# Substitutions in a nanobody against Legionella TsaB

Target, the tRNA threonylcarbamoyladenosine biosynthesis protein TsaB: MKLLALDTSTDRASIALSYHNQIETREHHDIRQHAQFLLPMVEELLSSCDLSIKQLDGVVFGRGPGSFTGLRIGCSVAKALAYAADLPLYPVSTLNAIAQKIWEKGLTNVLAVIDARMHELYWAEIIPGKPFQEYVSAAEKIQLSTNEKYILAGVGYEVYESALSLSIKQQIMKKETTYPEAASMLQLVLNNKIAAVDADEALPVYIRDDVTQK

Starting nanobody (VHH): QVQLVESGGGSVQAGGSLRLSCAASGSTVSDYIMGWFRQAPGKEREGVAALITFIGDAYYANSVKGRFTVSLDNAKNTVYLQMNSLKPEDTALYYCAASTDDFGLHFSTELYDYWGQGTQVTVSA

Co-folded model of the target and the binder:
């Protein structure tokens, strides 16, 4: 399958293209410039592989949780690309992508986290082969469903890790700074873990209840 | 590193209009989420309007929706708050603020890193 993935859920933007069993990637660092550079990066990547958007089989995007502004930019660009070429969209959890990145080194239980500001974390307990739920809470409210060991992975959690309960701390065997990456999202879709949606149904997922409406 | 200076405050009668300006220096306003806040005497600072400049989305508090409009002039590096149909309860010190991301909490003061000194708006009955 020829899939284009993009993620702008953090201050690090990435895109990835699956083509002939290879994955090509590009990255950009600065949330303020995501809107300016995202489409030019996509054009350059497709051109480098001698592809047009119409030759793709689908568009993958990080649907969150993460930066509110970043998610709006990424989702809007993904929808525009899919509309222009009549392509299916694959919305991927950023926390799931963090776990997928960790699993490149072997399957393990992951406590995936992203700084949600206001002394909270977006988090999920991601166990291989099992469904997961996503939460936003203070670190001291995090609970794990097993007594097994976990890798704590994600971005921005370091300030809050001392607030984890003692029992959770004893279950963390390793900590890794891990960004959600478009390449990891591609892998989840290629492994048939993600259902396609129509452009009208492609929305960011805002976990925090107080995301304001206009 | 952005520095913000509000202007355009003053006294008006109820039903009048004012336009506040927030002139920025040290950085380009289009790099930020720009918020307007106000604080009446004896009250907490509250959000009024926010503009995600680089995608053009605007958000308003319910109390000002339909009366206030936030806008951007990139050439002047300035954000405006147009205030129409002013009421005595709009009397407050008005602040401009900037953030790199508000995480959907457009009116949480904790997410705004840069603040102006404020401009007074007084609406008489």
């Amino acid at each position: 399958m020829k899939l284009l993935a993009l993620d702008t859920s953090t201050d690090r933007a990435s895109i990835a293209l699956s083509y002939h069993n290879q994955i090509e990637t590009r990255e950009h660092h600065d949330i303020r410039q995501h809107a300016q550079f995202l489409l030019p990066m996509v054009e350059e990547l497709l051109s480098s592989c001698d592809l047009s958007i119409k030759q793709l089989d689908g568009v993958v995007f990080g649907r969150g949780p993460g930066s509110f502004t970043g998610l709006r930019i990424g989702c809007s660009v993904a929808k525009a690309l899919a509309y222009a070429a009549d392509l299916p969209l694959y919305p991927v959890s950023t926390l799931n992508a963090i776990a997928q990145k960790i699993w490149e080194k072997g399957l393990t239980n992951v406590l995936a986290v992203i700084d949600a500001r206001m002394h909270e974390l977006y988090w999920a307990e991601i166990i291989p082969g099992k469904p997961f739920q996503e939460y936003v809470s203070a670190a001291e409210k995090i609970q794990l469903s097993t007594n097994e060991k976990y890798i704590l992975a994600g971005v921005g959690y370091e300030v809050y890790e001392s607030a984890l309960s003692l029992s959770i701390k004893q279950q963390i065997m390793k900590k890794e700074t891990t960004y959600p990456e478009a390449a990891s999202m591609l892998q989840l879709v290629l492994n048939n873990k993600i259902a396609a949606v129509d452009a009208d149904e492609a929305l960011p997922v805002y976990i925090r209840d107080d995301v304001t409406q206009k | 590193q952005v520095q913000l200076v509000e202007s355009g405050g003053g006294s008006v009668q109820a039903g009048g209009s004012l336009r506040l300006s927030c002139a920025a220096s040290g950085s380009t306003v289009s790099d930020y989420i720009m918020g307007w806040f106000r604080q009446a005497p004896g009250k907490e600072r509250e959000g009024v309007a926010a503009l995600i400049t680089f995608i053009g989305d605007a958000y308003y508090a319910n109390s000002v929706k339909g009366r206030f409009t936030v806008s951007l002039d990139n050439a002047k590096n300035t954000v405006y708050l147009q205030m129409n149909s002013l009421k005595p309860e709009d009397t407050a010190l008005y602040y401009c603020a900037a953030s790199t991301d508000d995480f959907g909490l457009h009116f949480s003061t904790e997410l705004y890193d840069y603040w102006g000194q404020g401009t007074q708006v007084t609406v008489s009955a």

The site on the target combines helical residues (I31, R32, A35, F68, T69, R72, I73), strand residues (I114, D115, R117) and loops (S9 to D11, G66, S67, M118), placing hydrophobic patches among arginines. The nanobody approaches it mainly with CDR2 and CDR3. Numbering runs sequentially along each chain and follows no antibody scheme.

All structures and binding outcomes here are computational predictions, with no assay behind them. Each variant is built on, and compared with, the best design so far, called the baseline.

## F54->W and D57->V

In CDR2, F54 packs against the target's T69 and I73, and D57 forms a salt bridge with its R72. Replacing both ranks far lower, and no reliable pose emerges. Valine cannot pair with arginine and tryptophan may crowd the helix, so either could be responsible.

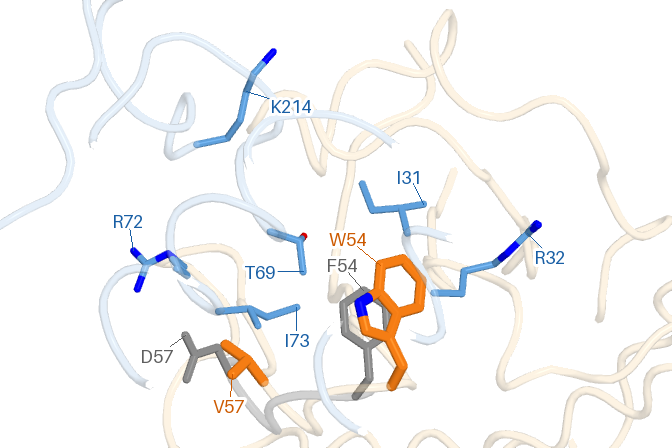
F54->W and D57->V near the target's T69, R72 and I73, with old side chains gray, new ones orange and target residues blue. Throughout, dashed lines are the polar contacts of just the one model drawn; a bond that most other predictions lack is treated as absent in the text.

## D101->Q and E110->Y

CDR3's D101 hydrogen-bonds to the target's S67, while E110 rests against the target's M118. The pair of substitutions is predicted to be strongly deleterious, leaving the nanobody's placement uncertain. Removing acidic groups may be costly at an arginine-rich site.

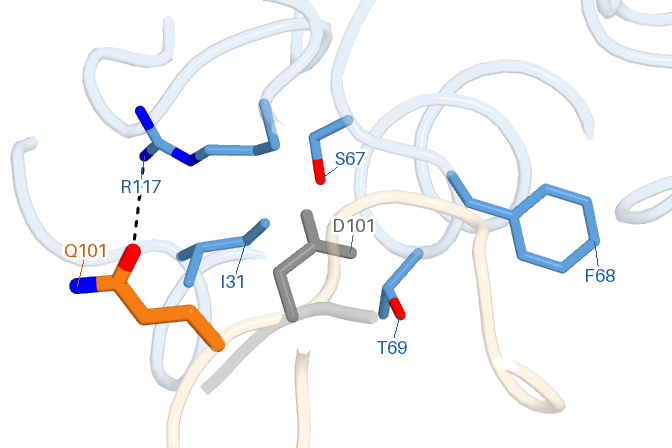
D101->Q with the target's S67, F68, T69 and R117.

## F103->W

F103 of CDR3 lies against the target's S67 and R117. With tryptophan here the modelled interaction gets stronger, and the variant becomes the baseline.

W103 keeps those contacts, reaches the target's T10 and D11, and hydrogen-bonds to the backbone of its D115. The residue's own backbone pairs with that of the target's F68. The larger ring, with its NH donor, probably suits this partly polar patch. The pose also shifts: binder I52 moves from target F68 to T69, binder F54 trades I73 for R32, and binder I55 leaves R72.

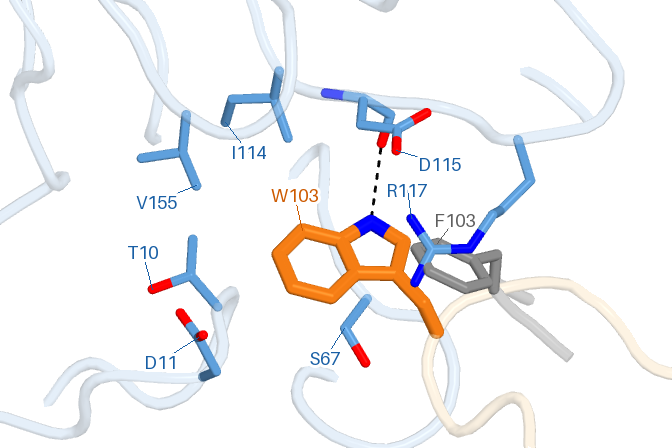
F103->W with the target's T10, D11, S67, D115 and R117, the old binder laid onto the new pose.

## D57->H and Y59->V

In this pose, CDR2's D57 still pairs with the target's R72, and Y59 touches the target's F68 and V211. The variant ranks far lower and has no dependable binding mode. Losing the salt bridge or shrinking the cover over F68 could each explain this.

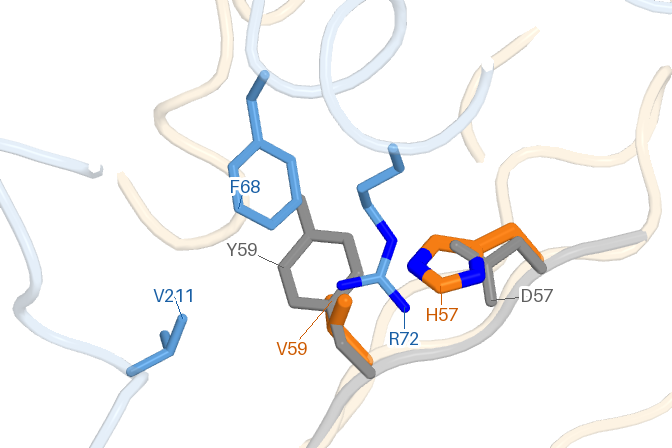
Y59->V and D57->H with the target's F68, R72 and V211, the variant laid onto the earlier design's pose.

## Y32->N and D101->T

The binder's Y32, in CDR1, only grazes the target's R32, while D101 now forms a salt bridge with the target's R117. Changing both makes the modelled interaction much weaker, with no settled pose. The lost charge pair is a plausible cause, though Y32 could also support the binder's loops.

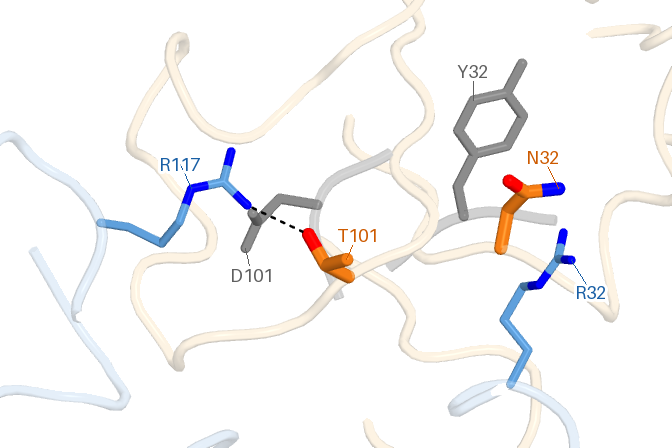
D101->T and Y32->N with the target's R32 and R117.

## D102->G and F107->Y

CDR3's D102 touches the target's I31, forms a salt bridge with its R32 and hydrogen-bonds through the backbone to its S67. Binder F107 contacts the target's V211. These substitutions are predicted to be highly deleterious, and the complex is poorly defined. Glycine may loosen the loop and give up useful packing, but the tyrosine's effect cannot be separated out.

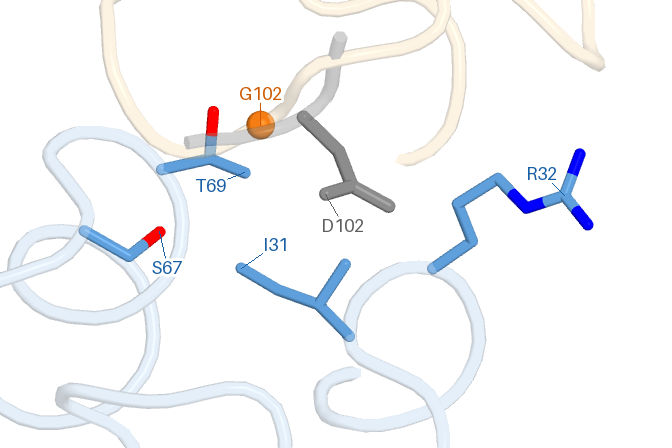
D102->G with the target's I31, R32, S67 and T69.

## D31->E and L111->F

The backbone of CDR1's D31 hydrogen-bonds to the target's R32, and CDR3's L111 has no persistent target contact. This variant ranks far below the baseline and cannot be placed reliably. The contacts do not explain why, since glutamate keeps both the charge and the backbone groups.

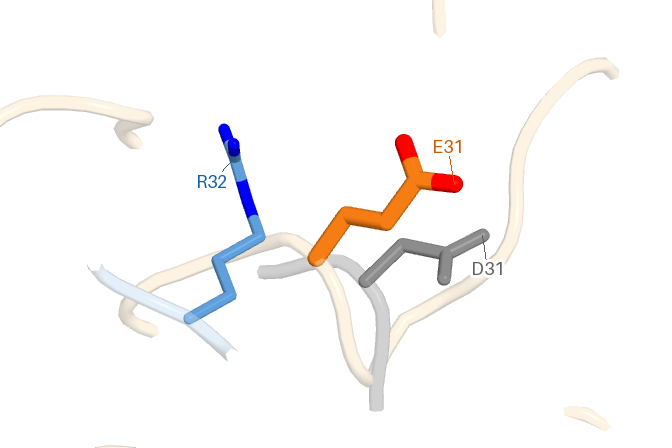
D31->E beside the target's R32.

## I55->Q, L105->Y and H106->V

CDR2's I55 touches the target's A35 and I73. In CDR3, L105 contacts the target's F68, D210 and V211, while H106 has no stable partner. Together the substitutions are predicted to be beneficial, and all are carried forward.

Q55 lies against the target's T69 and I73, and both Y105 and V106 meet its F68. Binder D102 adds packing with target R32 and a backbone hydrogen bond to T69, while positions 105 and 107 let go of target V211. Better enclosure of the F68 ring may help, although no single substitution can take the credit.

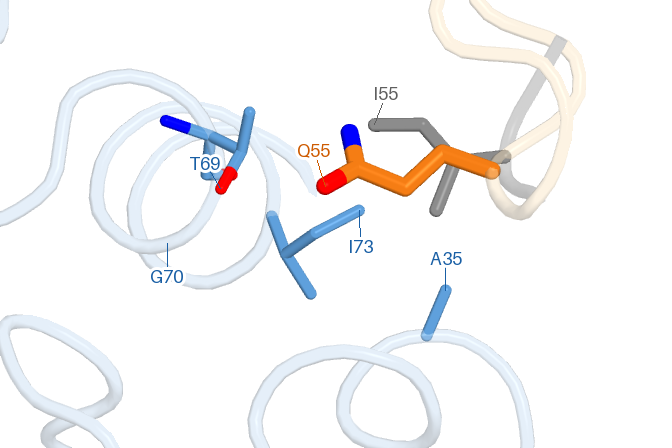
I55->Q with the target's A35, T69, G70 and I73.

## Y59->R

The binder's Y59 now sits against the target's F68 and R72. Arginine in its place ranks far lower and yields no trustworthy pose. It likely brings positive charge too close to R72 while removing a nonpolar surface from F68.

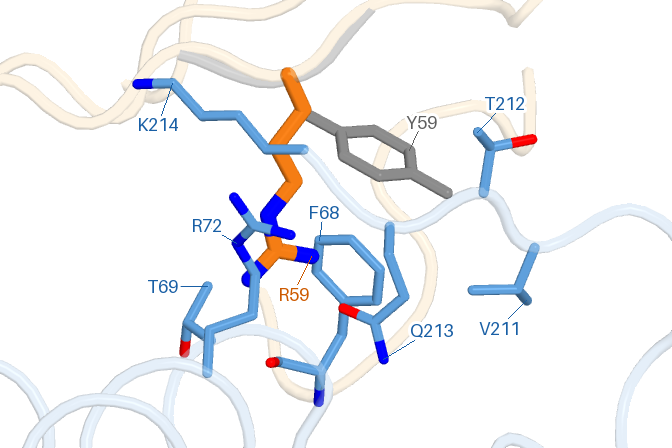
Y59->R with the target's F68, R72 and V211 to K214, the variant laid onto the earlier design's pose.

## F54->L and Y105->W

Binder F54 contacts the target's R32 and T69, and binder Y105 leans on the target's F68. The modelled interaction becomes far weaker, and no pose is well supported. Leucine lacks a flat face for the arginine, and tryptophan may be too bulky beside F68; either may matter.

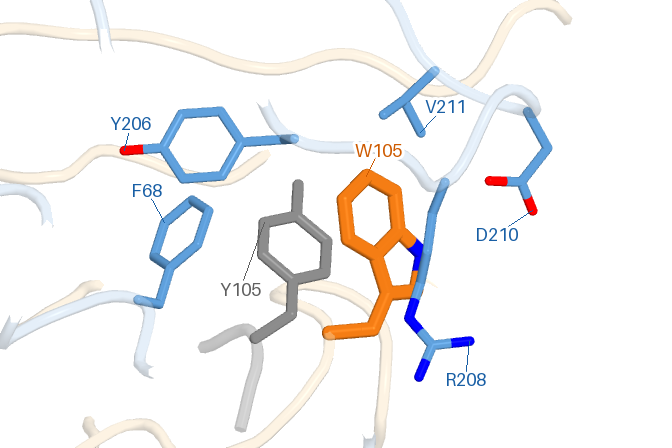
Y105->W with the target's F68, Y206, R208, D210 and V211.

## D102->T

Binder D102 packs against the target's I31 and R32, keeps its salt bridge with R32, and bonds through its backbone to T69. Threonine is predicted to be strongly deleterious in this baseline.

T102 retains the packing and makes backbone hydrogen bonds with the target's S67 and T69, but the salt bridge is gone and the pose shifts. Binder F54 loses target T69, and W103 loses its contacts with target D11 and D115. In this setting, the new bonds apparently do not offset those losses.

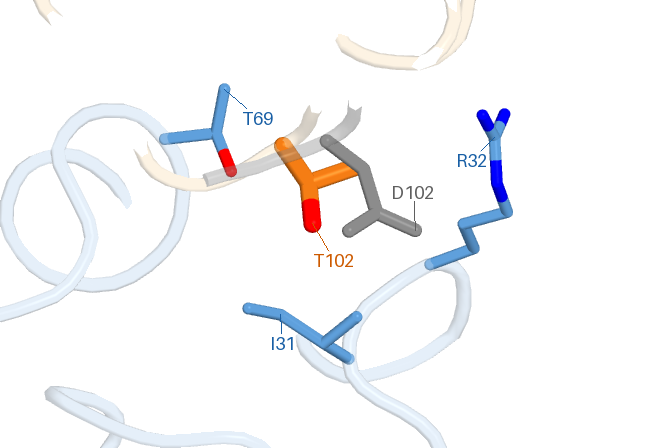
D102->T with the target's I31, R32 and T69.

## F54->Y, Q55->S and A58->E

Within CDR2, F54 touches the target's R32 and T69, Q55 touches its T69 and I73, and A58 just brushes its R72. The combination ranks far lower, with the docking unresolved. A more polar loop may cover the helical surface less well, but the individual effects are unknown.

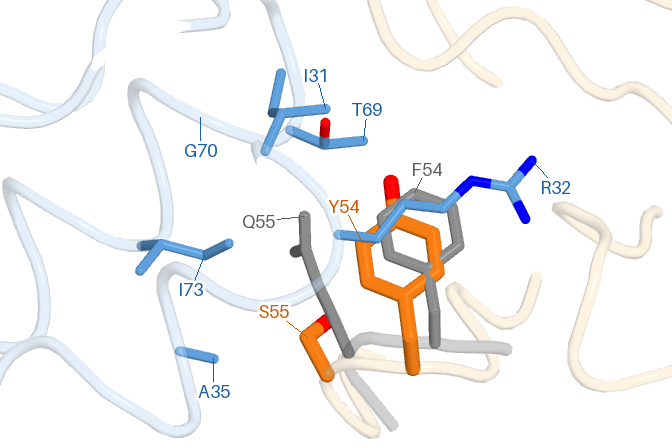
Q55->S and F54->Y with the target's I31, R32, A35, T69 and I73.

## Y59->L and D102->T

Binder Y59 contacts the target's F68 and R72, while D102 engages its I31, R32 and T69, including the salt bridge to R32. The modelled interaction gets stronger, and both substitutions enter the baseline.

L59 keeps the tyrosine's partners, and T102 makes the same contacts as it did alone. Binder W103 again loses its bond to target D115, but now hydrogen-bonds to D11 and packs against G66 and I114. Since T102 alone ranks far lower, leucine makes the difference in this background, perhaps because its smaller size lets CDR3 settle more favorably. L59 without T102 is untested.

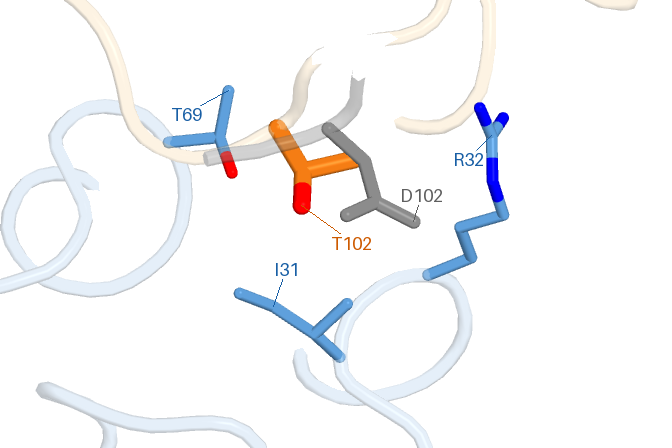
D102->T with the target's I31, R32 and T69.

## Q55->T

Binder Q55 now hydrogen-bonds to the backbone of the target's T69 and touches its I73. The substitution is predicted to be neutral, so glutamine stays. T55 packs against the target's A35 and I73, while binder D57 loses its packing with target R72. The added nonpolar contact may roughly balance what is given up.

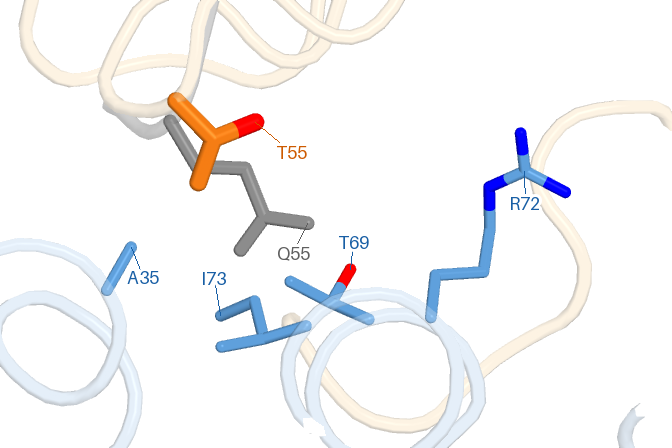
Q55->T with the target's A35, T69, R72 and I73.

## T102->D and Y105->G

Binder T102 packs against the target's I31 and R32 and bonds through its backbone to S67 and T69; binder Y105 covers the target's F68. This variant ranks much lower and finds no convincing pose. Aspartate works in earlier baselines, which points toward the glycine and the lost cover over F68, although aspartate is never tested with L59 on its own.

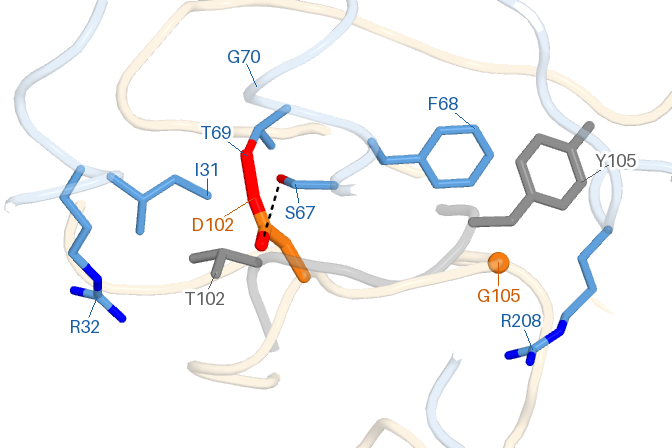
T102->D and Y105->G with the target's I31, R32, S67, F68 and T69.

## T102->V

Valine has nearly the shape of the binder's T102, which sits against the target's I31 and R32, but lacks its hydroxyl. The modelled interaction gets weaker. V102 preserves the packing and backbone bonds, yet neighboring W103 loses its hydrogen bond to target D11 and its contact with I31. The hydroxyl may therefore help position the loop indirectly.

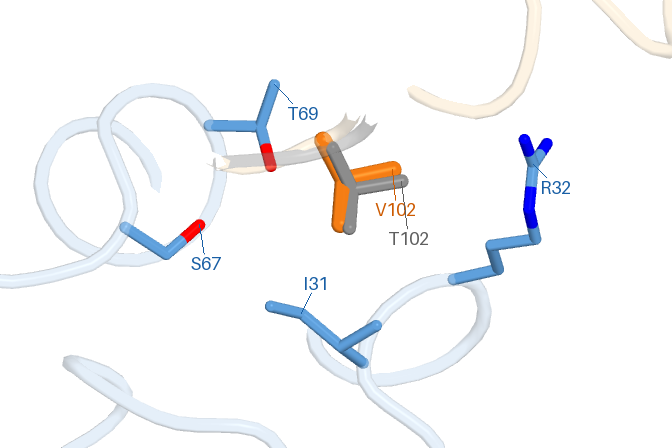
T102->V with the target's I31, R32, S67 and T69.

## Y105->T

The binder's Y105 has the target's F68 as its packing partner. Threonine is predicted to be severely deleterious, and the pose becomes indeterminate. It is probably too short to cover the ring, which both leucine and tyrosine can reach.

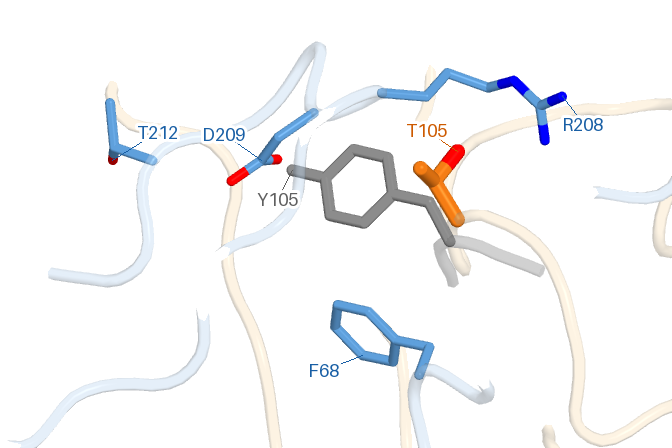
Y105->T with the target's F68, R208, D209 and T212.

## The resulting design and what the target wants

The best design carries I55->Q, Y59->L, D102->T, F103->W, L105->Y and H106->V: QVQLVESGGGSVQAGGSLRLSCAASGSTVSDYIMGWFRQAPGKEREGVAALITFQGDALYANSVKGRFTVSLDNAKNTVYLQMNSLKPEDTALYYCAASTDTWGYVFSTELYDYWGQGTQVTVSA

It ranks far higher than the starting nanobody, although confidence in its predicted interface is only moderate.

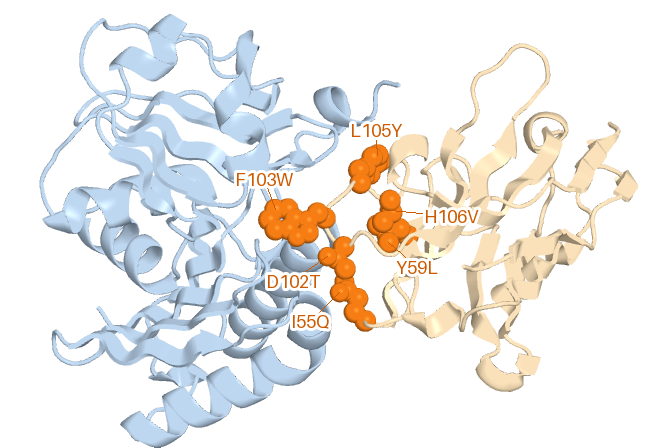
The whole final complex, with the target pale blue, the binder pale orange and side chains that differ from the start as orange spheres.

The predictions favor tryptophan at binder position 103, spanning the target's T10, G66, S67, I114 and R117 and hydrogen-bonding to D11. They also favor nonpolar surface around the target's F68, supplied by binder I52, L59, Y105 and V106. At binder position 102, a small polar residue fits against target I31 and R32 while its backbone bonds to S67 and T69. Threonine is favored there when paired with L59, but not with Y59. Binder position 55 is more tolerant, accepting glutamine or threonine beside target I73.

The favored designs all retain binder D57 and D101, which end up paired with target R72 and R117, and F54, which ends up against target R32 and T69. Every variant altering these ranks far lower, but each includes other substitutions, so their individual importance remains an inference.

The clearest choices to avoid, according to the predictions, are arginine at binder position 59, a short side chain such as threonine at 105, and valine in place of threonine at 102.